# Side-chain changes in a nanobody designed against the SUMO protein Smt3

The target is the SUMO protein Smt3 from Cladophialophora: MDDTPAHPDGEGAQQGDVTSRRISIVVKDGHNEVHFKVKGTTKLAKVMDRFCESQGKNPATVRFGIDGERIRPDQTPDDLDMEDGDIIEMTEEQIGGCEQ

The starting binder is a nanobody (VHH): EVQLVESGGGVVQPGGSLRLSCAASGSILSNDILAWYRQAPGKQRELVALILTKSWIYSADSVKGRFTISRVNAKDTVYLQMNSLRPEDTALYYCYMYRDTERGDYEYWGQGTLVTVSS

The predicted pose of the binder on its target:
Amino acid sequence: MDDTPAHPDGEGAQQGDVTSRRISIVVKDGHNEVHFKVKGTTKLAKVMDRFCESQGKNPATVRFGIDGERIRPDQTPDDLDMEDGDIIEMTEEQIGGCEQ
Amino acid sequence: EVQLVESGGGVVQPGGSLRLSCAASGSILSNDILAWYRQAPGKQRELVALILTKSWIYSADSVKGRFTISRVNAKDTVYLQMNSLRPEDTALYYCYMYRDTERGDYEYWGQGTLVTVSS
Repeated sequence: MDDTPAHPDGEGAQQGDVTSRRISIVVKDGHNEVHFKVKGTTKLAKVMDRFCESQGKNPATVRFGIDGERIRPDQTPDDLDMEDGDIIEMTEEQIGGCEQ
Repeated sequence: EVQLVESGGGVVQPGGSLRLSCAASGSILSNDILAWYRQAPGKQRELVALILTKSWIYSADSVKGRFTISRVNAKDTVYLQMNSLRPEDTALYYCYMYRDTERGDYEYWGQGTLVTVSS
């Protein structure tokens, strides 16, 4: 998975989809799970947004992780070496220790 | 094709404020991801803030509460309001756009604008 890295040379450079692989990933929130078919290059912010919309969640109140590691919204399945069936877990954002 | 041009960088004292602007030569679409990254000398480029919708905003922990990203699609412009600046915020700041279409994914980078926080 060591394809050509992105080159931020500026100057409005544009890269089309070089390699189109698709994987099915699962997002869970404890009661529901949703399957997403995405490209290895899809920004996970897109998946997070779609899941939040489908579940009626405010994205500012939740976080997403894999195996306890928080995902950044600019990461892609390729960045995280994800495979078919890999699970992303949504949990409530823990700020200030508020319990509900 | 989209070109991104940053402006608003400069030299500022610790505790000061700056507002960065990024003008897109093409239209900004509602589903575009917009972001600011920064790179200090000798360090890896890092995500500073990202905005998907007006209500879907991410900020890195190092800048949370101090920096605010916003977008004005009608002006084809994205902003980064930087408050309470610290010497460690010194970096070259890049505007970034990601556009996901059925035909492919497109990434656009600006040339960068330098922010120096004097110590």

Residues are numbered sequentially along each chain, not by an antibody scheme. The site on the target includes a lysine-rich stretch from K39 to K46, a helical surface bearing A45, M48, D49 and P59, and a loop carrying R70, P73 and D74. The nanobody's CDR3 faces the first, CDR2 the second, and CDR2 together with framework residues the third. All structures and binding effects here come from computer models rather than experiment. Each variant is made from, and compared with, the running best, initially the starting design.

## 1. L50F + Y96I + Y108N

In CDR2, L50 packs against target P73 and D74. In CDR3, Y96 lies against target K43 and hydrogen-bonds to it, while Y108 has no stable contact. The variant is predicted to impair binding severely. No reliable pose emerges, so crowding at position 50 and loss of the Y96 hydroxyl remain only possible causes.

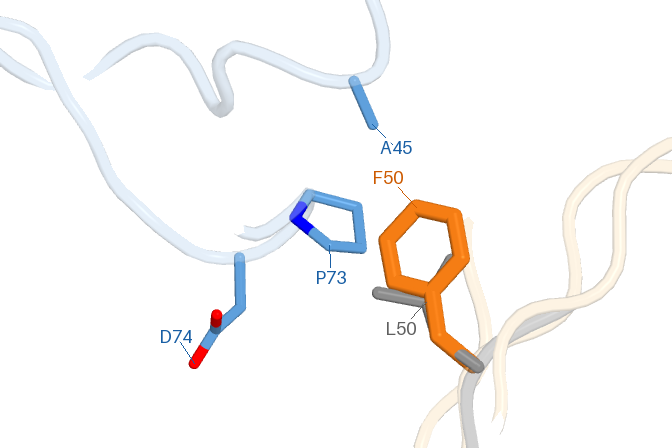
L50F near target A45, P73 and D74, with the old side chain in gray, the new one in orange and target residues in blue. In every panel, a dashed line is a polar contact in that particular model; the text goes by what most predictions agree on, which may be fewer bonds.

## 2. G104R

G104 in CDR3 only grazes target D17 and K39. Arginine here is predicted to improve binding, and this variant becomes the running best. R104 itself merely brushes K39, but the pose shifts and binder E102 gains a backbone hydrogen bond to target R22. Any benefit is probably indirect, perhaps through the shape of the loop.

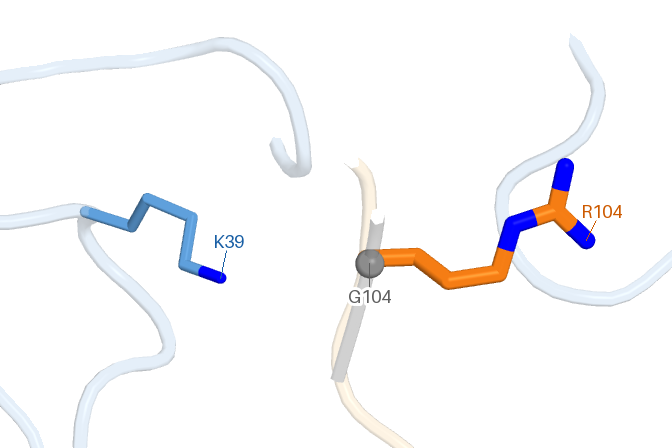
G104R near target K39, with the old binder overlaid on the new pose.

## 3. L52P + W56F + D100S

In CDR2, L52 rests on target D49, and W56 covers target A45, M48, D49, P59 and P73. D100 in CDR3 forms a salt bridge with target K39. Predicted binding is reduced. In a shifted pose, P52 touches A45 and D49, F56 meets D49, C52 and P59 of the target, and S100 loses the bridge. The missing charge or a proline-distorted CDR2 could be responsible.

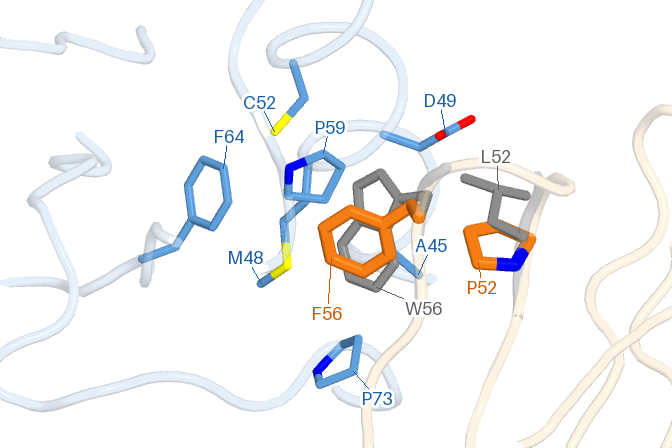
W56F and L52P near target A45, D49, P59 and P73, with the old binder overlaid on the new pose.

## 4. L50H + Y58W + D100N

L50 and Y58 of CDR2 both lie against target P73, and D100 pairs with target K39. Predicted binding is greatly reduced, and the complex cannot be modelled with confidence. The mutations add polarity and bulk around the proline and remove a charge, but their effects cannot be separated.

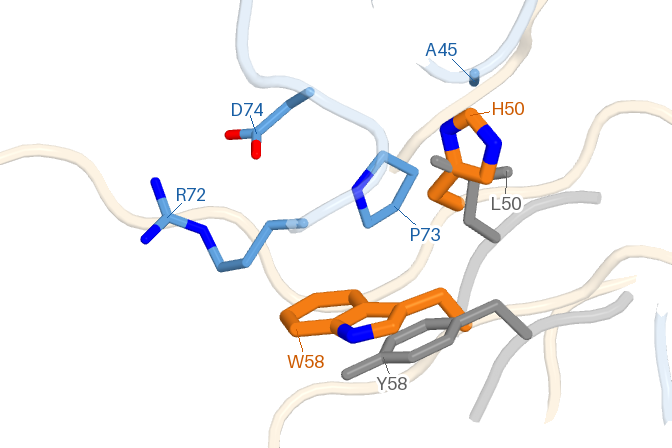
L50H and Y58W near target A45, R72, P73 and D74.

## 5. Y96H + Y98R + R104G

Y96 and Y98 of CDR3 pack on and hydrogen-bond to target K43, with Y98 also reaching K46 and the T41 backbone. R104 brushes target K39. Together the mutations are predicted to weaken binding. H96 makes no lasting contact, and R98 keeps the T41 bond but puts a positive charge beside K43, a plausible source of repulsion. G104 grazes target D17, and binder T101 and E102 lose backbone hydrogen bonds as the pose moves.

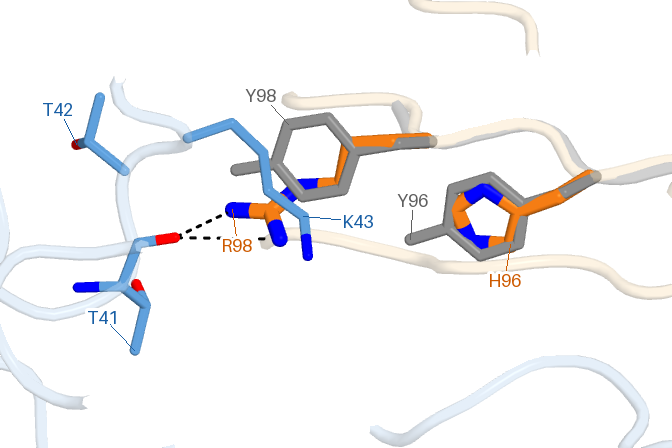
Y98R and Y96H near target T41, T42 and K43, with the old binder overlaid on the new pose.

## 6. L52A + S55I + E107W

In CDR2, L52 contacts target D49 and S55 skims target P59, while E107 in CDR3 forms a salt bridge with target K43. This combination is predicted to impair binding strongly. A52 still meets D49, I55 adds little, and W107 exchanges the bridge for packing on target Q15 and G16. Binder T53 gains a hydrogen bond to D49, but W56 leaves A45, so displacement of the core may outweigh the new contacts.

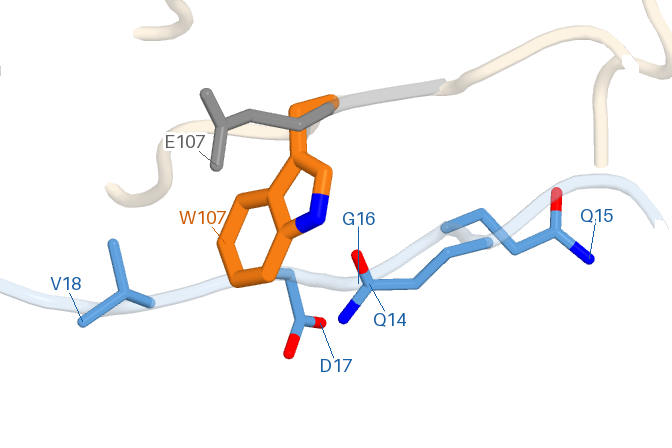
E107W near target Q14 to V18, with the old binder overlaid on the new pose.

## 7. D105E

D105 in CDR3 forms a salt bridge with target K39 and a hydrogen bond with T41. Lengthening it by one methylene is predicted to weaken binding. E105 bonds to target T41 and T42 but no longer pairs with K39, and binder W56 slips off target A45. The placement of this charge appears to matter.

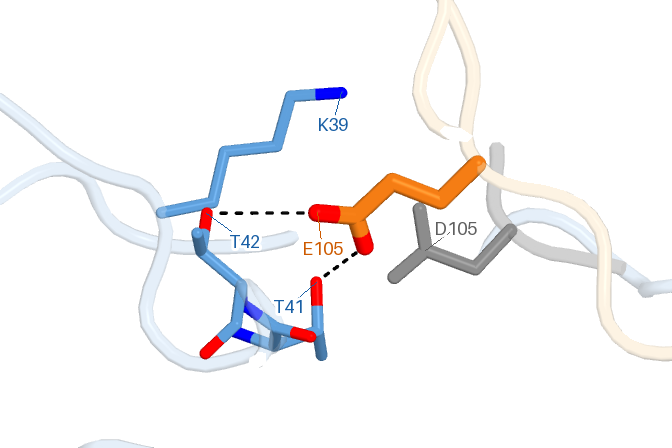
D105E near target K39, T41 and T42.

## 8. W56F + D100E + E107D

W56 covers the target patch from A45 to P73, while D100 and E107 pair with target K39 and K43, respectively. Predicted binding is improved, and all three mutations join G104R in the running best. F56 retains the tryptophan's packing partners. E100 keeps the salt bridge, packs along K39 and adds a hydrogen bond to target T42, whereas D107 scarcely reaches K43. Binder Y98 and E102 each lose a hydrogen bond. The glutamate's longer reach is a plausible advantage, although no mutation is tested alone.

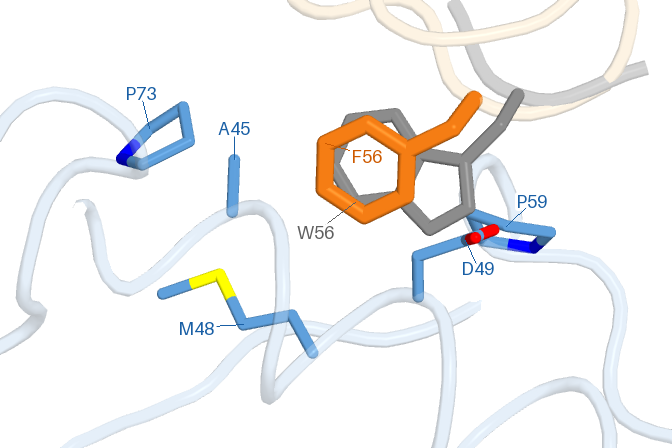
W56F near target A45, M48, D49, P59 and P73.

## 9. L52M

L52 in CDR2 packs on target D49. Methionine in its place is predicted to impair binding. M52 also reaches target A45 and K46, and binder K64 gains a salt bridge with target E93. These added contacts do not explain the outcome.

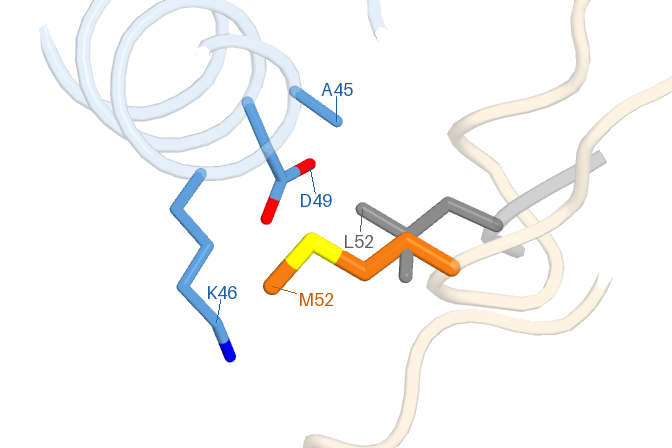
L52M near target A45, K46 and D49.

## 10. F56V

The F56 ring in CDR2 lies across target A45, M48, D49, P59 and P73. With valine, predicted binding is reduced. V56 only skims target P59 and A60, and although neighbouring residues gain contacts as the binder repositions, Y96 loses its hold on target K43. Valine is probably too small to span the patch.

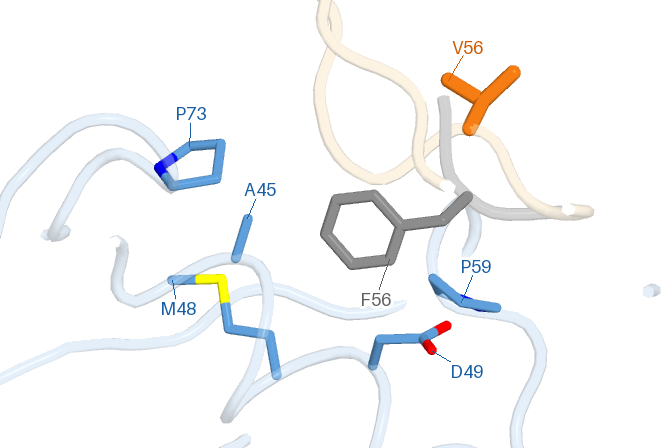
F56V near target A45, M48, D49, P59 and P73.

## 11. T53R

T53 in CDR2 is in marginal contact with target D49. Predicted binding is essentially unchanged with arginine, which is not carried forward. R53 forms salt bridges with target D49 and E53, but binder Y96 stops packing on target K43. That loss, or the cost of desolvating the charges, may cancel the gain.

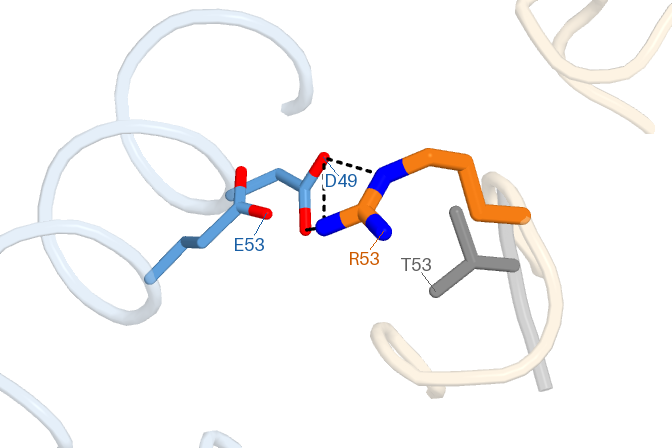
T53R near target D49 and E53.

## 12. L50T

L50 in CDR2 sits against target P73 and D74. This single mutation is predicted to weaken binding sharply. T50 hardly reaches P73 and no longer packs on D74. A shorter, more polar side chain probably leaves a gap where leucine supplies a nonpolar surface for the proline ring.

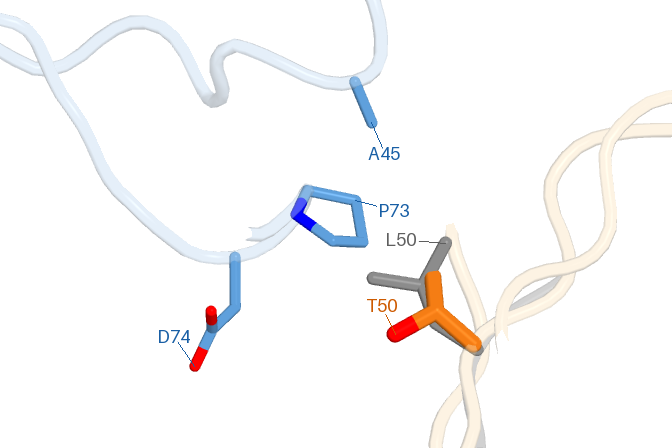
L50T near target A45, P73 and D74.

## 13. N31E

N31 in CDR1 makes a backbone hydrogen bond to target K46. Glutamate leaves predicted binding about the same, and the running best stands. E31 keeps the bond without forming a salt bridge, consistent with a contact that depends little on the side chain.

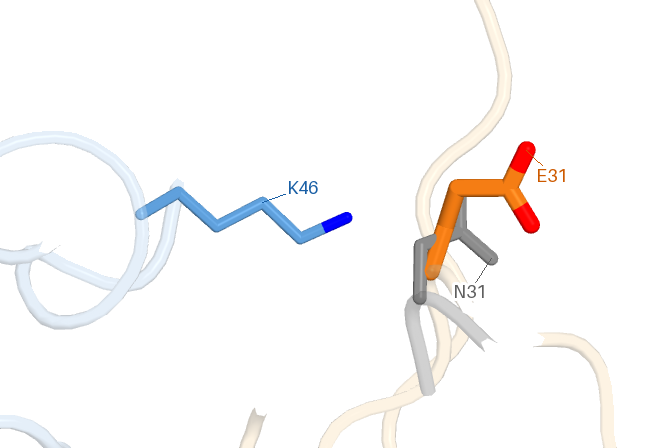
N31E near target K46.

## 14. L52G + R104G + D105N

L52 packs on target D49, R104 lightly touches target H7, P8, E11 and K39, and D105 bonds to target K39 and T41. Predicted binding is much reduced. Both glycines make only glancing contact, and N105 keeps the T41 hydrogen bond but loses the salt bridge. Binder I33, L50 and F56 also change their packing. The lost charge and a looser CDR2 may both contribute.

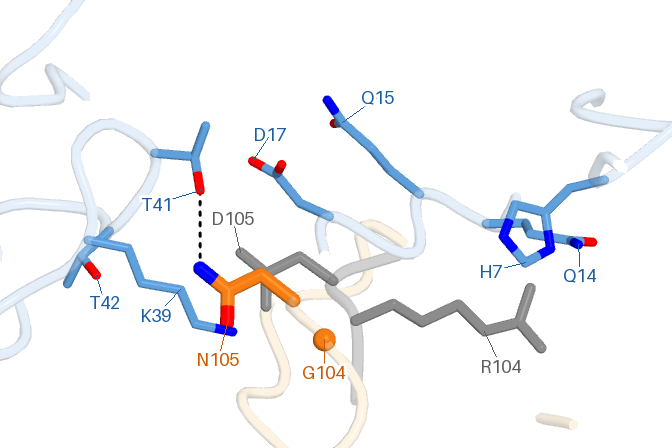
D105N and R104G near target D17, K39, T41 and T42.

## 15. F56H

F56 spans the largely nonpolar target patch around M48 and P59. Histidine is predicted to impair binding markedly. H56 hydrogen-bonds to target D49 and still meets P59, but gives up A45, M48 and P73. A polar bond seems poor compensation for that packing.

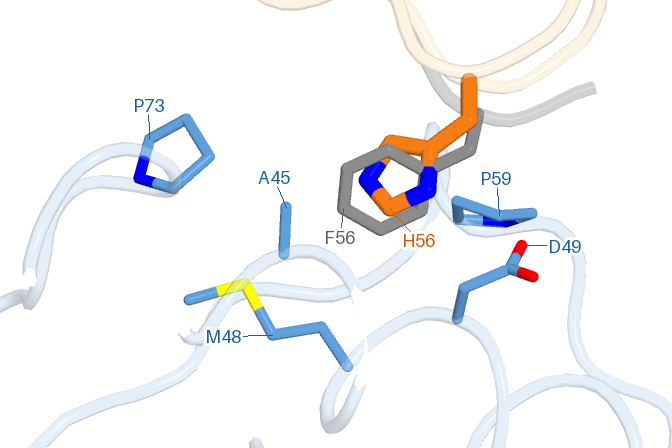
F56H near target A45, M48, D49, P59 and P73.

## 16. Y58Q

Y58 in CDR2 rests against target P73. Predicted binding is greatly reduced by glutamine. Q58 still touches P73 and gains a hydrogen bond to the target P59 backbone, but binder F56 loses P73 as the pose shifts. The tyrosine ring may both suit the proline and help position F56.

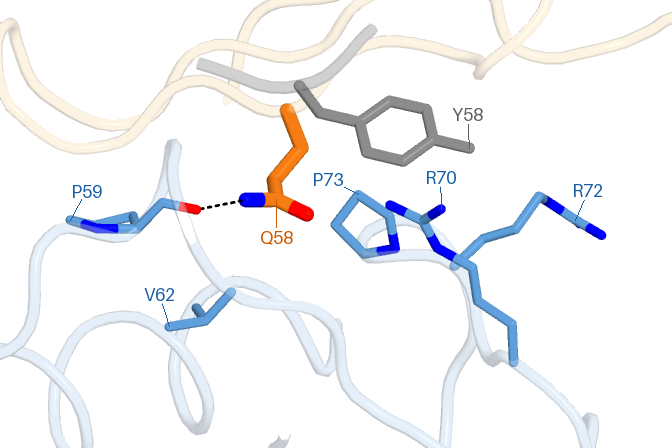
Y58Q near target P59, V62, R70, R72 and P73.

## 17. F56K + Y96W + Y106L

F56 covers the target patch around M48, while in CDR3 Y96 engages target K43 and Y106 packs on target P8. The variant is predicted to weaken binding severely and yields no dependable pose. A charge on the nonpolar patch is a likely liability, though the other mutations may share the blame.

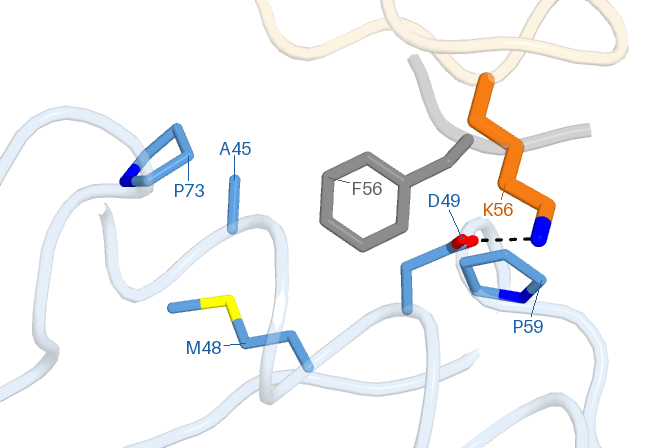
F56K near target A45, M48, D49, P59 and P73.

## 18. R104G

R104 in CDR3 has only faint contact with target H7, P8, E11 and K39. Restoring glycine leaves predicted binding virtually unchanged, and the running best keeps arginine. G104 grazes K39 in a shifted pose. The advantage of arginine in variant 2 therefore seems to depend on context, perhaps on the E102 hydrogen bond that is lost in variant 8.

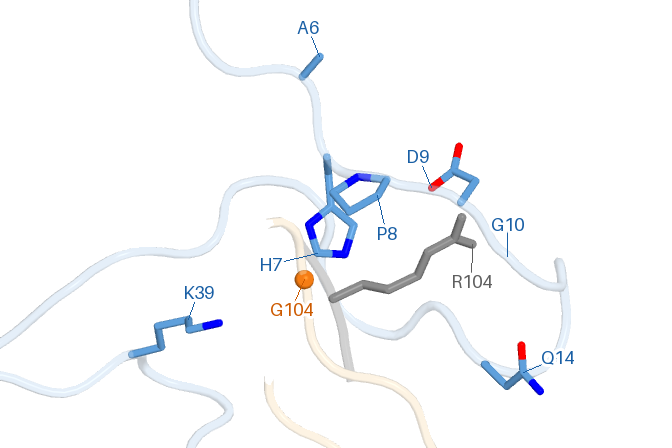
R104G near target H7, P8 and K39.

## 19. Y98K + T101S + Y108W

In CDR3, Y98 packs on target K43 and bonds to the T41 backbone, T101 makes a backbone hydrogen bond to target K39, and Y108 grazes target P8. Predicted binding is substantially reduced. K98 and S101 keep those bonds, W108 finds no steady partner, and binder E100 trades target T42 for the K43 backbone. As in variant 5, a positive charge sits beside K43, suggesting repulsion without isolating it.

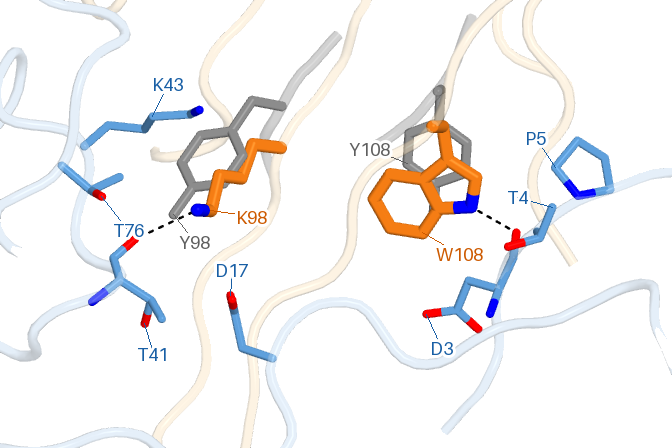
Y98K and Y108W near target P5, D17, T41 and K43.

## The best design and what the target favors

Variant 8, carrying W56F + D100E + G104R + E107D, is the best overall. Its interface is modelled with confidence, and its predicted binding is greatly improved over the start.

Its sequence is: EVQLVESGGGVVQPGGSLRLSCAASGSILSNDILAWYRQAPGKQRELVALILTKSFIYSADSVKGRFTISRVNAKDTVYLQMNSLRPEDTALYYCYMYRETERRDYDYWGQGTLVTVSS

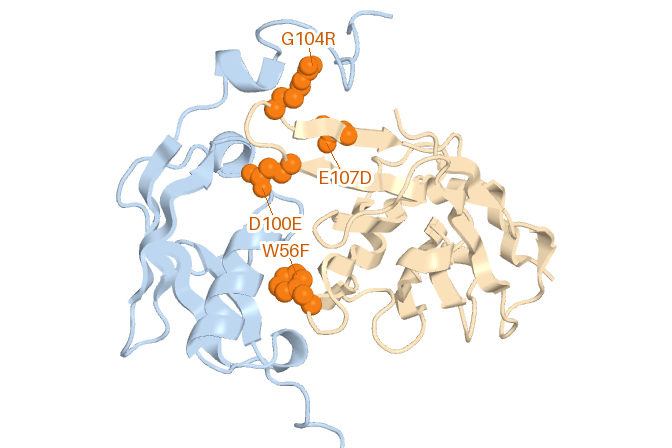
The whole final complex, with the target in pale blue, the binder in pale orange and the side chains that differ from the start as orange spheres.

The predictions favor a nonpolar CDR2 core: phenylalanine or tryptophan at 56 across target A45, M48, D49, P59 and P73, with L50 and Y58 against P73. Leucine is preferred to methionine at 52. Smaller or more polar replacements at 50, 56 and 58 fare poorly, even when they add a hydrogen bond.

In CDR3, the models favor acids that reach target K39, namely aspartate at 105 and, on less direct evidence, glutamate at 100. They also favor keeping Y96 and Y98 against target K43 and avoiding positive charge at 98, although these positions are changed only in combinations. Positions 31, 53 and 104 tolerate the single mutations tried in the final design. Extra peripheral contacts bring little predicted benefit, so the priority is to preserve the aromatic packing and the pairing with K39.